# Mutating an antibody Fv against a bacterial polymerase nucleotidyl transferase domain-containing protein

Target: MAVKTLHTKDEILKLLEENREQIKEFGVSKLGLFGSYAKNEQTEESDMDFLVLFDEGQKNYDNLFHTAEYLESLFGCEVDVLTDKSISSWLKPYIDEHIVYVEFND

Starting Fv (each chain numbered sequentially): VH: EVQLVQSGAEVKKPGESLRISCKGSGYLFALKYIEWVRQMPGKGLEWMGDIYPIDSDTNYSPSFQGHVTISADKSISTAYLQWSSLKASDTAMYYCAREKNRFRRGFKYWGQGTLVTVSS VL: DIVMTQTPLSLPVTPGEPASISCKSSQSVRKFVYGNLFLTWYLQKPGQSPQLLIYWASNRASGVPDRFSGSGSGTDFTLKISRVEAEDVGVYYCQNNDPGPVTFGQGTKLEIK

The predicted pose of the binder on its target:
């Protein structure tokens, strides 16, 4: 039975920055951490939630899947990914309030 | 903790209407499909349909299209399964379930089931 | 719709012995972008809700013992239990978890004989 690693928000942000070059290879311009991990309320049953923004022309299922798969490997837990097309006006205030971004394009 | 909690058992007569519920907690309810599965007494599992609550994208098994209504109220994290006119053949256990995530890694989370009995 | 056919429908097994359940689909099970197959296995123990065992044909869900393994591709899939234990009693279902219509096999009842 695999033991799920329970990262803190600060550990997640640090690892994202340390691995930015690999994440950029998937065409990712920006990642937003939200949900329980962004609030440090995560449990062993929590998915790690990310909003993913892609460079022009890089949004496709291949890049979305590779991003999720890489993040799962990096953090040792289940990851769910969301693009900005999925955000409704109802959900947006919740995501905006607690979301923490890492931007990969300078 | 992710939980799906269903409404209690129902005893109904043919022709009556019914709505049963599935309340999700421990996750962002609107962002995960809720699946409905029927199990008739002594029989196997049958997928009925699902809903993506954030935009109400709803899909039905051809066997259930037009026979049930699947809906959700994301403001209270609840999905519904509804009949306008029950038949005796609707007697079954009804489960709601949720996928692990949107990459089709299977129905990881299941409600406890709602037993619906329809008899004259 | 894709029909999922399981064999056998009833599987009496002596404890400690292996077990094998076949699931055949009427059409090739679709692959996710990277070849991951939308083929899933569940166990429903007596009086319980179903529980996830295997996803993407061969990936064990969290907490599932390694005596369970899945294999196959195209239309032919197999769930194996290397050594059956008393707690494995129940009904096993395969599922085509295609983003289109989801369908289950009719179930295989595993019993201790």
């Amino acid at each position: 039975m695999a033991v799920k690693t329970l990262h803190t928000k600060d550990e997640i942000l640090k690892l994202l920055e340390e691995n930015r070059e690999q994440i950029k290879e998937f065409g990712v311009s920006k990642l937003g951490l939200f949900g329980s991990y962004a609030k440090n309320e995560q449990t062993e049953e929590s998915d790690m939630d990310f909003l993913v923004l892609f460079d022009e022309g890089q949004k496709n299922y291949d890049n979305l899947f590779h991003t999720a798969e890489y993040l799962e490997s990096l953090f040792g837990c289940e990851v769910d990914v969301l693009t900005d097309k999925s955000i409704s006006s109802w959900l947006k205030p919740y995501i905006d309030e607690h979301i923490v971004y890492v931007e990969f394009n300078d | 903790e992710v939980q799906l909690v269903q409404s209690g058992a129902e005893v109904k007569k043919p022709g009556e209407s019914l709505r049963i519920s599935c309340k999700g907690s421990g996750y962002l309810f609107a962002l995960k499909y809720i699946e409905w599965v029927r199990q008739m007494p002594g029989k196997g599992l049958e997928w009925m349909g699902d809903i993506y609550p954030i935009d109400s994208d709803t899909n039905y098994s051809p066997s259930f299209q037009g026979h049930v209504t699947i809906s959700a109220d994301k403001s209270i994290s609840t999905a519904y399964l509804q009949w306008s006119s029950l038949k005796a053949s609707d007697t079954a256990m009804y489960y709601c379930a949720r996928e692990k995530n949107r990459f089709r890694r299977g129905f990881k989370y299941w409600g406890q089931g709602t037993l619906v009995t329809v008899s004259s | 719709d894709i029909v999922m056919t399981q064999t056998p429908l009833s599987l009496p097994v002596t404890p400690g012995e292996p077990a094998s359940i076949s699931c055949k689909s009427s059409q090739s099970v679709r692959k996710f972008v990277y070849g991951n197959l939308f083929l899933t296995w569940y166990l429903q123990k007596p009086g319980q809700s179903p529980q996830l065992l295997i996803y993407w044909a061969s990936n064990r869900a969290s907490g599932v013992p390694d005596r369970f393994s899945g294999s196959g591709s195209g239309t032919d899939f197999t769930l194996k239990i290397s050594r059956v234990e008393a707690e494995d009693v129940g009904v096993y279902y395969c599922q085509n978890n295609d983003p289109g219509p989801v369908t289950f096999g009719q179930g295989t009842k595993l019993e201790i004989k």

All structures, and every gain, loss or lack of change described here, came from computation rather than measurement.

## Mutant 1: VL R30W

VL Arg30, in CDR-L1, had no assignable contacts because the starting Fv could not be placed reliably on the target. R30W left predicted stability essentially unchanged. The placement remained uncertain, and the starting Fv stayed the working design.

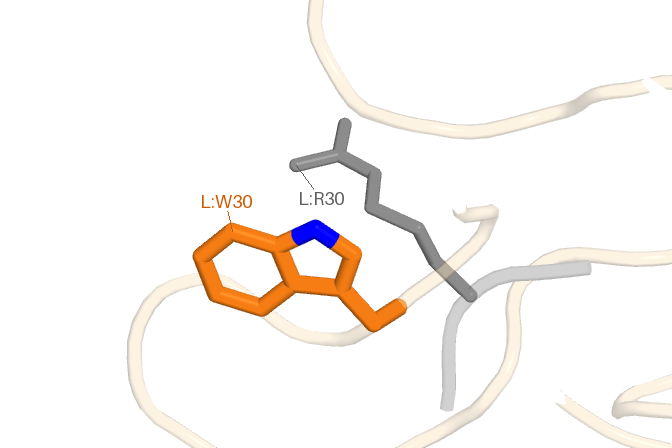
VL R30W, with the old side chain gray and the new one orange; target residues, blue in other close-ups, are too distant to appear. Throughout, dashed lines are the polar contacts of just the one model drawn; only those that persist from model to model count as bonds in the text.

## Mutant 2: VH Y52F, I54A, F103L; VL V33H

These mutations fell in CDR-H2, CDR-H3 and CDR-L1, still without known partners. Together they were predicted to stabilize the complex, giving a new working design with a defined pose. VH Leu103 lay against target Phe65 and Ala68, and VL His33 against His66 on the same helix. VH Phe52 met target Ser86, while VH Ala54 grazed Ser86 and Ser88. Smaller VH side chains may have eased the fit, but no mutation could be credited alone.

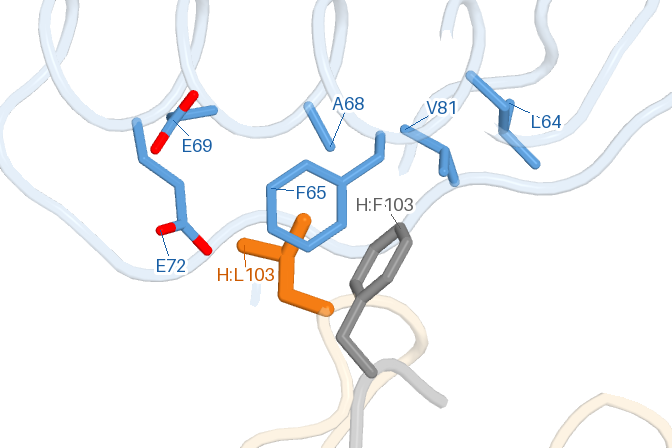
VH F103L among target Leu64, Phe65, Ala68 and Val81.

## Mutant 3: VH A54H

VH Ala54 lightly touched target Ser86 and Ser88. Histidine here was predicted to destabilize the complex and was dropped. No dependable pose remained, perhaps because the ring needed more room than the methyl group.

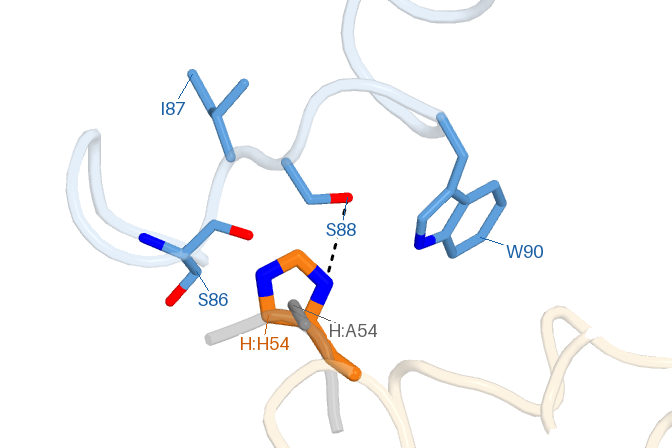
VH A54H near target Ser86, Ser88 and Trp90.

## Mutant 4: VH R105I

VH Arg105, in CDR-H3, formed a salt bridge with target Glu72. R105I was predicted to destabilize the complex severely and was discarded. The pose became uncertain. Isoleucine cannot pair with a carboxylate, so the charge pair was probably an important anchor.

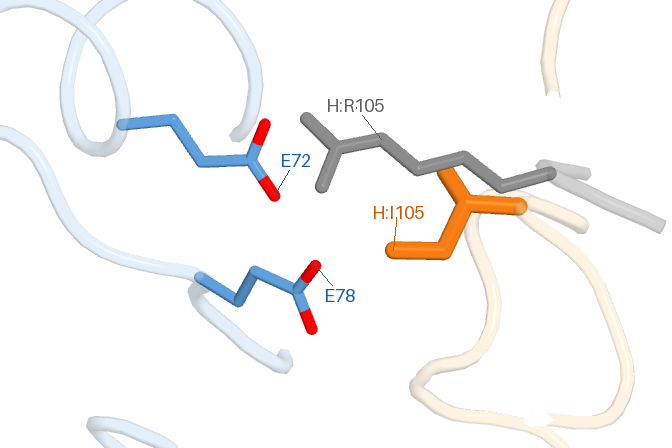
VH R105I beside target Glu72 and Glu78.

## Mutant 5: VH L31S, F52Y, L103I, R105L

VH Leu31 contacted target Phe34, Leu82 and Leu91, and VH Phe52 met Ser86. VH Leu103 touched target Phe65 and Ala68, while VH Arg105 paired with Glu72. The combination was predicted to destabilize the complex, so the working design stood. Again no reliable pose emerged. Removing VH Arg105 was a plausible cause, although serine at VH 31 also sacrificed hydrophobic surface.

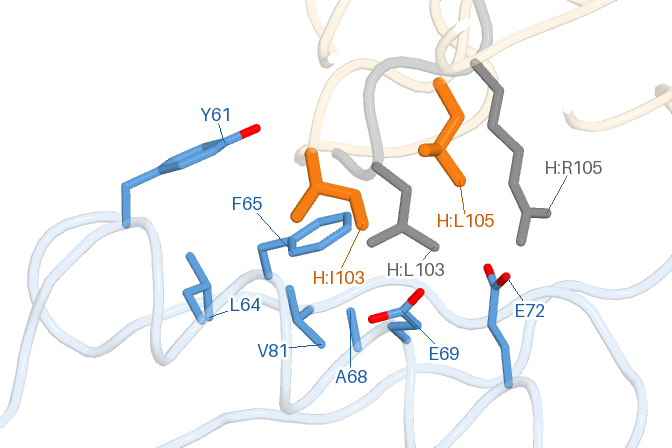
VH L103I and R105L near target Phe65, Ala68 and Glu72.

## Mutant 6: VL R30W, Y34K, P99L

VL Arg30 had no persistent partner, VL Tyr34 rested on target His66 and Glu69, and VL Pro99 in CDR-L3 brushed Tyr61. This mutant was predicted to stabilize the complex and became the working design. None of the new side chains held a steady contact, though VH Ala54 gained one with target Trp90. The contacts did not clearly explain the improvement.

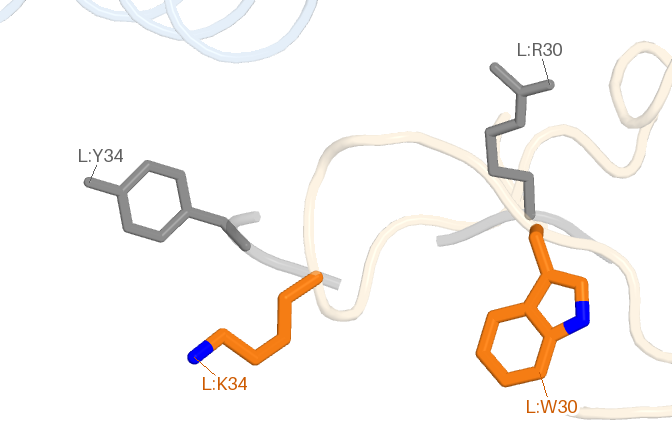
VL Y34K and R30W, with the old binder overlaid on the new pose and no target residue close enough to draw.

## Mutant 7: VH L28M, L31V, N101R; VL K31E

In CDR-H1, VH Leu28 touched target Phe34, and VH Leu31 touched Phe34, Leu82 and Leu91. VH Asn101 contacted target Asp80 and hydrogen-bonded to the Val79 backbone. VL Lys31 had no steady partner.

Stabilization of the complex was predicted, and all four mutations were kept. VH Met28 reached target Phe34, Tyr94 and Ile95, while VH Val31 retained Phe34 and Leu82. VH Arg101 only grazed target Leu82, and VL Glu31 remained free. VH Lys100 took over the Val79 and Asp80 contacts, and the VH Val2 backbone bonded to target Glu45. VH Arg102 lost target Tyr61, Asp80 and Leu82. Flexible methionine may have covered the hydrophobic patch better, but its contribution was not isolated.

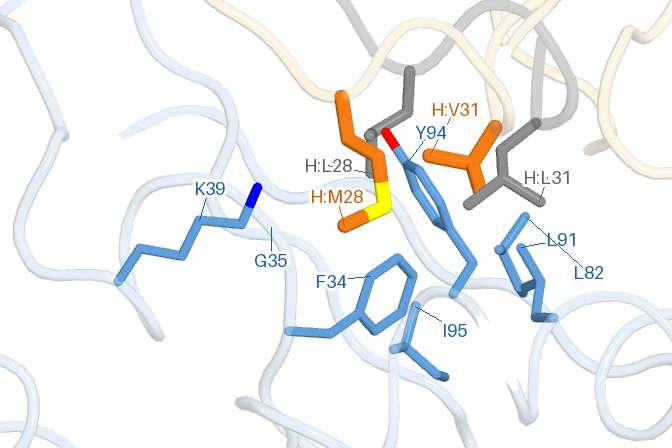
VH L31V and L28M near target Phe34, Leu82, Tyr94 and Ile95.

## Mutant 8: VL N36R

VL Asn36, in CDR-L1, sat against target Phe65. Arginine was predicted to destabilize the complex sharply and was rejected. It retained Phe65 and added a salt bridge to target Glu69. However, VH Leu103 exchanged target Tyr61 and Leu64 for Ala68, and VH Lys100 lost its packing on Glu78 while gaining Asp47. The longer side chain may have displaced CDR-H3.

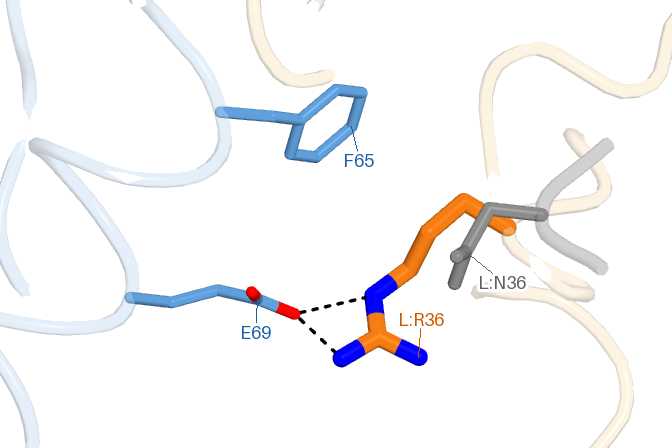
VL N36R beside target Phe65 and Glu69.

## Mutant 9: VH R102M

VH Arg102 lay against target Leu64. R102M was predicted to stabilize the complex and entered the working design. Methionine contacted target Tyr61, Leu64 and Leu82, and a backbone hydrogen bond to Tyr61 formed. VH Leu103 also gained target Val81, and VH Arg101 settled onto Leu82. An uncharged, flexible side chain probably suited these hydrophobic neighbors better than arginine.

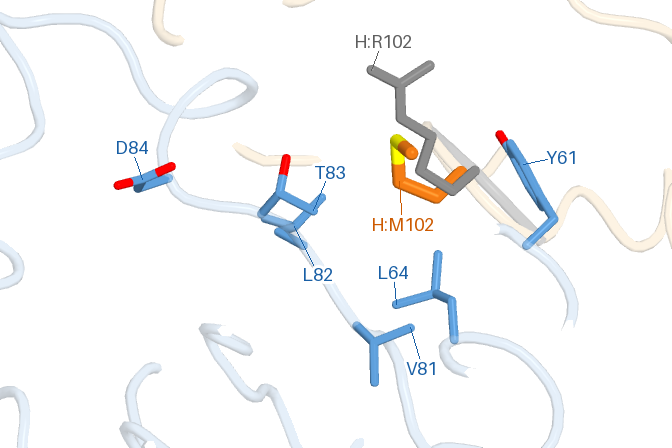
VH R102M among target Tyr61, Leu64 and Leu82.

## Mutant 10: VL N36K

VL Asn36 now only skimmed target Phe65. With lysine, a large destabilization of the complex was predicted, and asparagine was retained. VL Lys36 contacted target Phe65 and paired with Glu69, but VH Met102 lost its hydrogen bond to Tyr61 and VH Leu103 its packing there. VH Lys100 gained target Asp47 and lost its bond to Val79. As with arginine, the added salt bridge apparently cost CDR-H3 its fit.

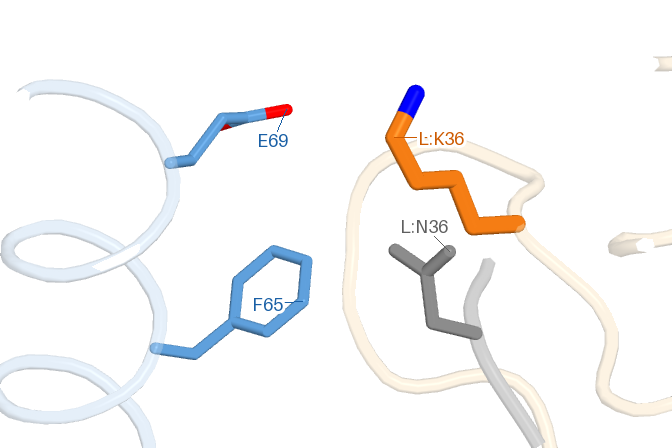
VL N36K beside target Phe65 and Glu69.

## Mutant 11: VH A30V, K32H, L103M; VL L99W

VH Ala30 had no steady partner, whereas VH Lys32 formed salt bridges with target Asp47, Asp49 and Asp80. VH Leu103 contacted target Tyr61, Leu64 and Val81, and VL Leu99 touched Tyr61.

This set was predicted to destabilize the complex strongly and was discarded. VH Val30 reached target Tyr94, VL Trp99 covered Tyr61 and Phe65, and VH Met103 shifted toward Phe65 and Ala68. VH His32 held no steady contact, and VH Lys100 traded target Glu78 for Asp47. Mostly neutral histidine probably served the aspartate cluster poorly, though the other mutations could have contributed.

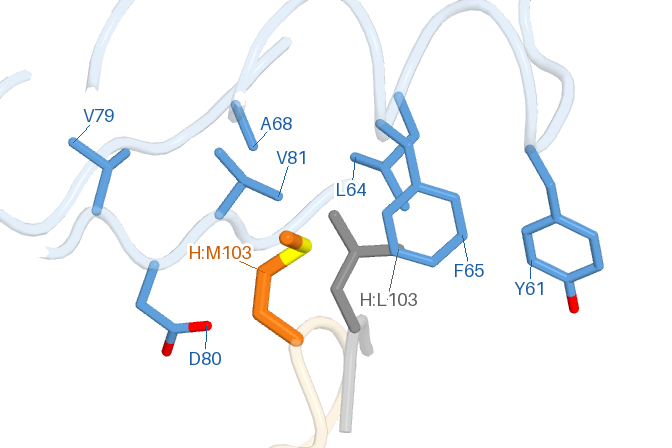
VH L103M among target Tyr61, Phe65, Ala68 and Val81.

## Mutant 12: VH K32R, R105H, K108H; VL F32M

VH Lys32 paired with the three target aspartates, VH Arg105 with Glu72, and VH Lys108 with Glu78. VL Phe32 rested on target Tyr61 and Phe65. The mutations were predicted to destabilize the complex markedly, and none was kept. The Fv could no longer be placed reliably. Losing two positive charges and an aromatic ring together left the effect of K32R itself unresolved.

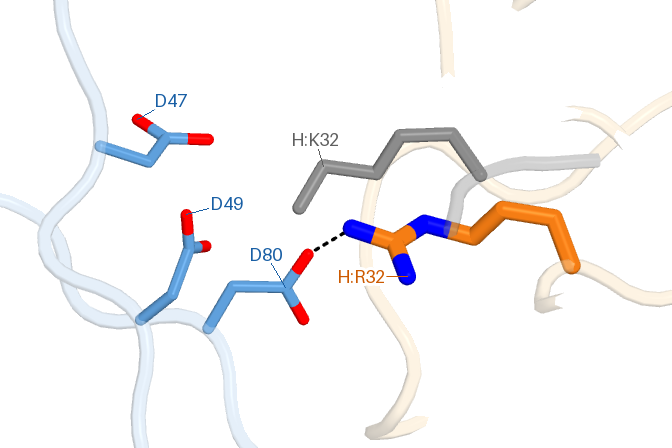
VH K32R at target Asp47, Asp49 and Asp80.

## Mutant 13: VH K32H, A54Y, L103F; VL H33A

VH Lys32 engaged the target aspartates, VH Ala54 lacked a steady contact, and VH Leu103 touched target Tyr61, Leu64 and Val81. VL His33 hydrogen-bonded to target Asp62 and lay against Phe65 and His66.

Substantial destabilization of the complex was predicted, so the working design was unchanged. VH His32 merely brushed target Asp80, and VL Ala33 kept only Phe65. VH Tyr54 found target Leu91, while VH Phe103 shifted toward Phe65 and Ala68. VH Lys100 again left target Glu78 for Asp47. As in mutant 11, new hydrophobic contacts seemed unable to offset lost polar ones.

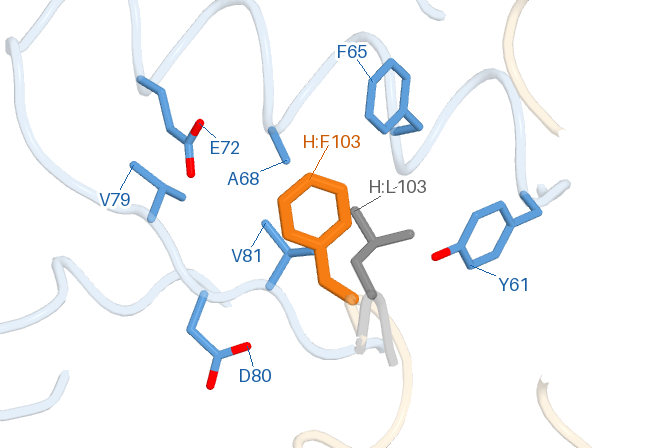
VH L103F among target Tyr61, Phe65, Ala68 and Val81.

## Mutant 14: VL L99P

VL Leu99 contacted target Tyr61. Restoring the original proline was predicted to stabilize the complex, and the mutation was adopted. Proline only grazed Tyr61, but VH Val31 gained target Trp90 and VH Arg101 formed a salt bridge with Asp84. A compact, rigid residue in CDR-L3 may have let VH settle better. P99L had therefore perhaps contributed nothing useful to mutant 6.

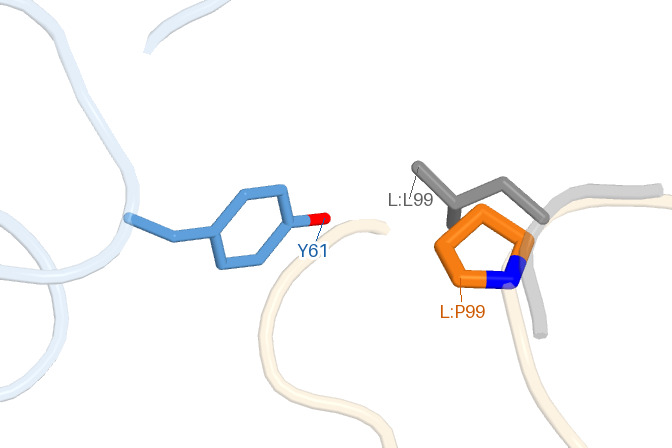
VL L99P near target Tyr61.

## Mutant 15: VH R101V

VH Arg101 lay on target Leu82 and paired with Asp84. Valine was predicted to destabilize the complex and was not kept. It touched target Leu82 and Ile87 but could not replace the salt bridge, the likely cause. VH Met102 also exchanged its packing on target Leu82 for Tyr61, and VH Glu1 approached the like-charged target Glu45.

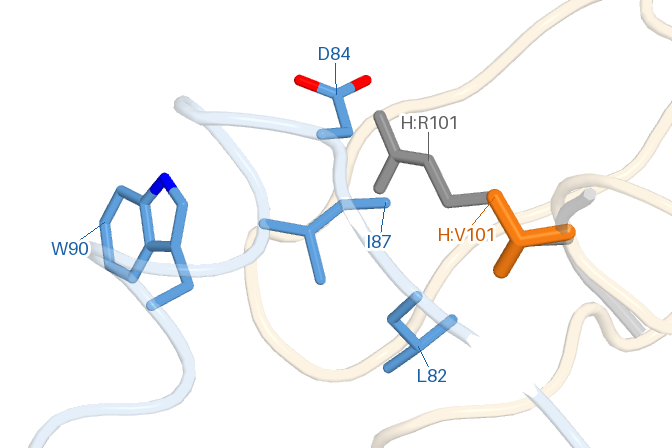
VH R101V near target Leu82, Asp84 and Ile87.

## Mutant 16: VH M28Y, R98K, K100V; VL H33N

VH Met28 contacted target Phe34, Gly35 and Tyr94, and VH Arg98 paired with Asp47. VH Lys100 engaged target Glu78, Asp80 and the Val79 backbone. VL His33 met target Asp62, Phe65 and His66. This mutant was predicted to destabilize the complex greatly and was rejected. No trustworthy pose remained. Valine's inability to replace the polar bonds of VH Lys100 was one plausible cause among several.

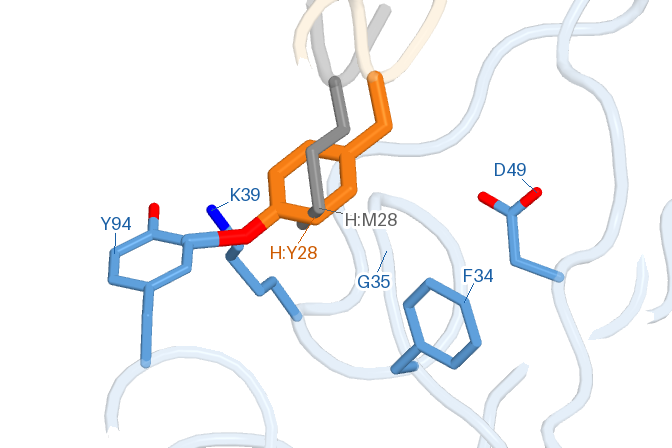
VH M28Y near target Phe34, Gly35 and Tyr94.

## The final design and the target's preferences

Mutant 14 was the best overall, with a confidently modelled interface and far greater predicted stability than the start. It carried VH L28M, L31V, Y52F, I54A, N101R, R102M and F103L, with VL R30W, K31E, V33H and Y34K.

Final sequence: VH: EVQLVQSGAEVKKPGESLRISCKGSGYMFAVKYIEWVRQMPGKGLEWMGDIFPADSDTNYSPSFQGHVTISADKSISTAYLQWSSLKASDTAMYYCAREKRMLRRGFKYWGQGTLVTVSS VL: DIVMTQTPLSLPVTPGEPASISCKSSQSVWEFHKGNLFLTWYLQKPGQSPQLLIYWASNRASGVPDRFSGSGSGTDFTLKISRVEAEDVGVYYCQNNDPGPVTFGQGTKLEIK

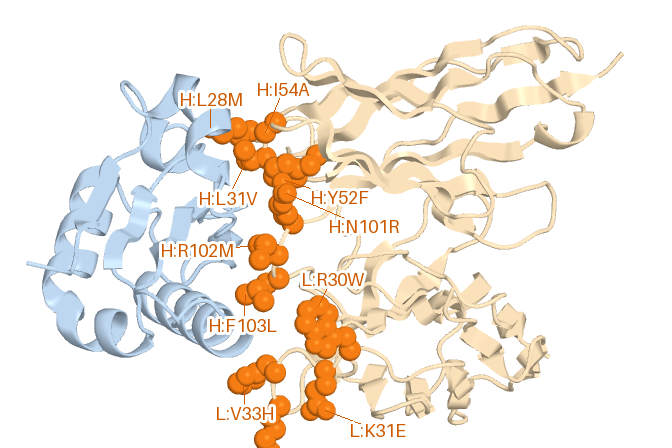
The final complex, with the target pale blue, the Fv pale orange and the mutated side chains as orange spheres.

The predictions favored lysine or arginine facing the target's acidic residues. VH Lys32 paired with target Asp49 and Asp80, VH Arg98 with Asp47, VH Lys100 and Lys108 with Glu78, VH Arg101 with Asp84, and VH Arg105 with Glu72. Single mutations supported VH Arg101 and Arg105 most directly.

On the nonpolar surfaces, they favored medium-sized hydrophobic side chains. VH Met102 and Leu103 together covered target Tyr61, Leu64, Val81 and Leu82, while VH Met28 and Val31 shared Phe34. Target Trp90 met VH Val31, Phe52, Ala54 and Asp55. Aromatic VL Trp30, Phe32, His33 and Trp56 lined the target helix carrying Tyr61 and Phe65, with VL His33 also bonding to Asp62.

The predictions disfavored neutralizing the basic VH anchors, placing histidine at VH 54, or putting long cations at VL 36, even where they gained a salt bridge. They preferred methionine to arginine at VH 102, and proline to leucine at VL 99.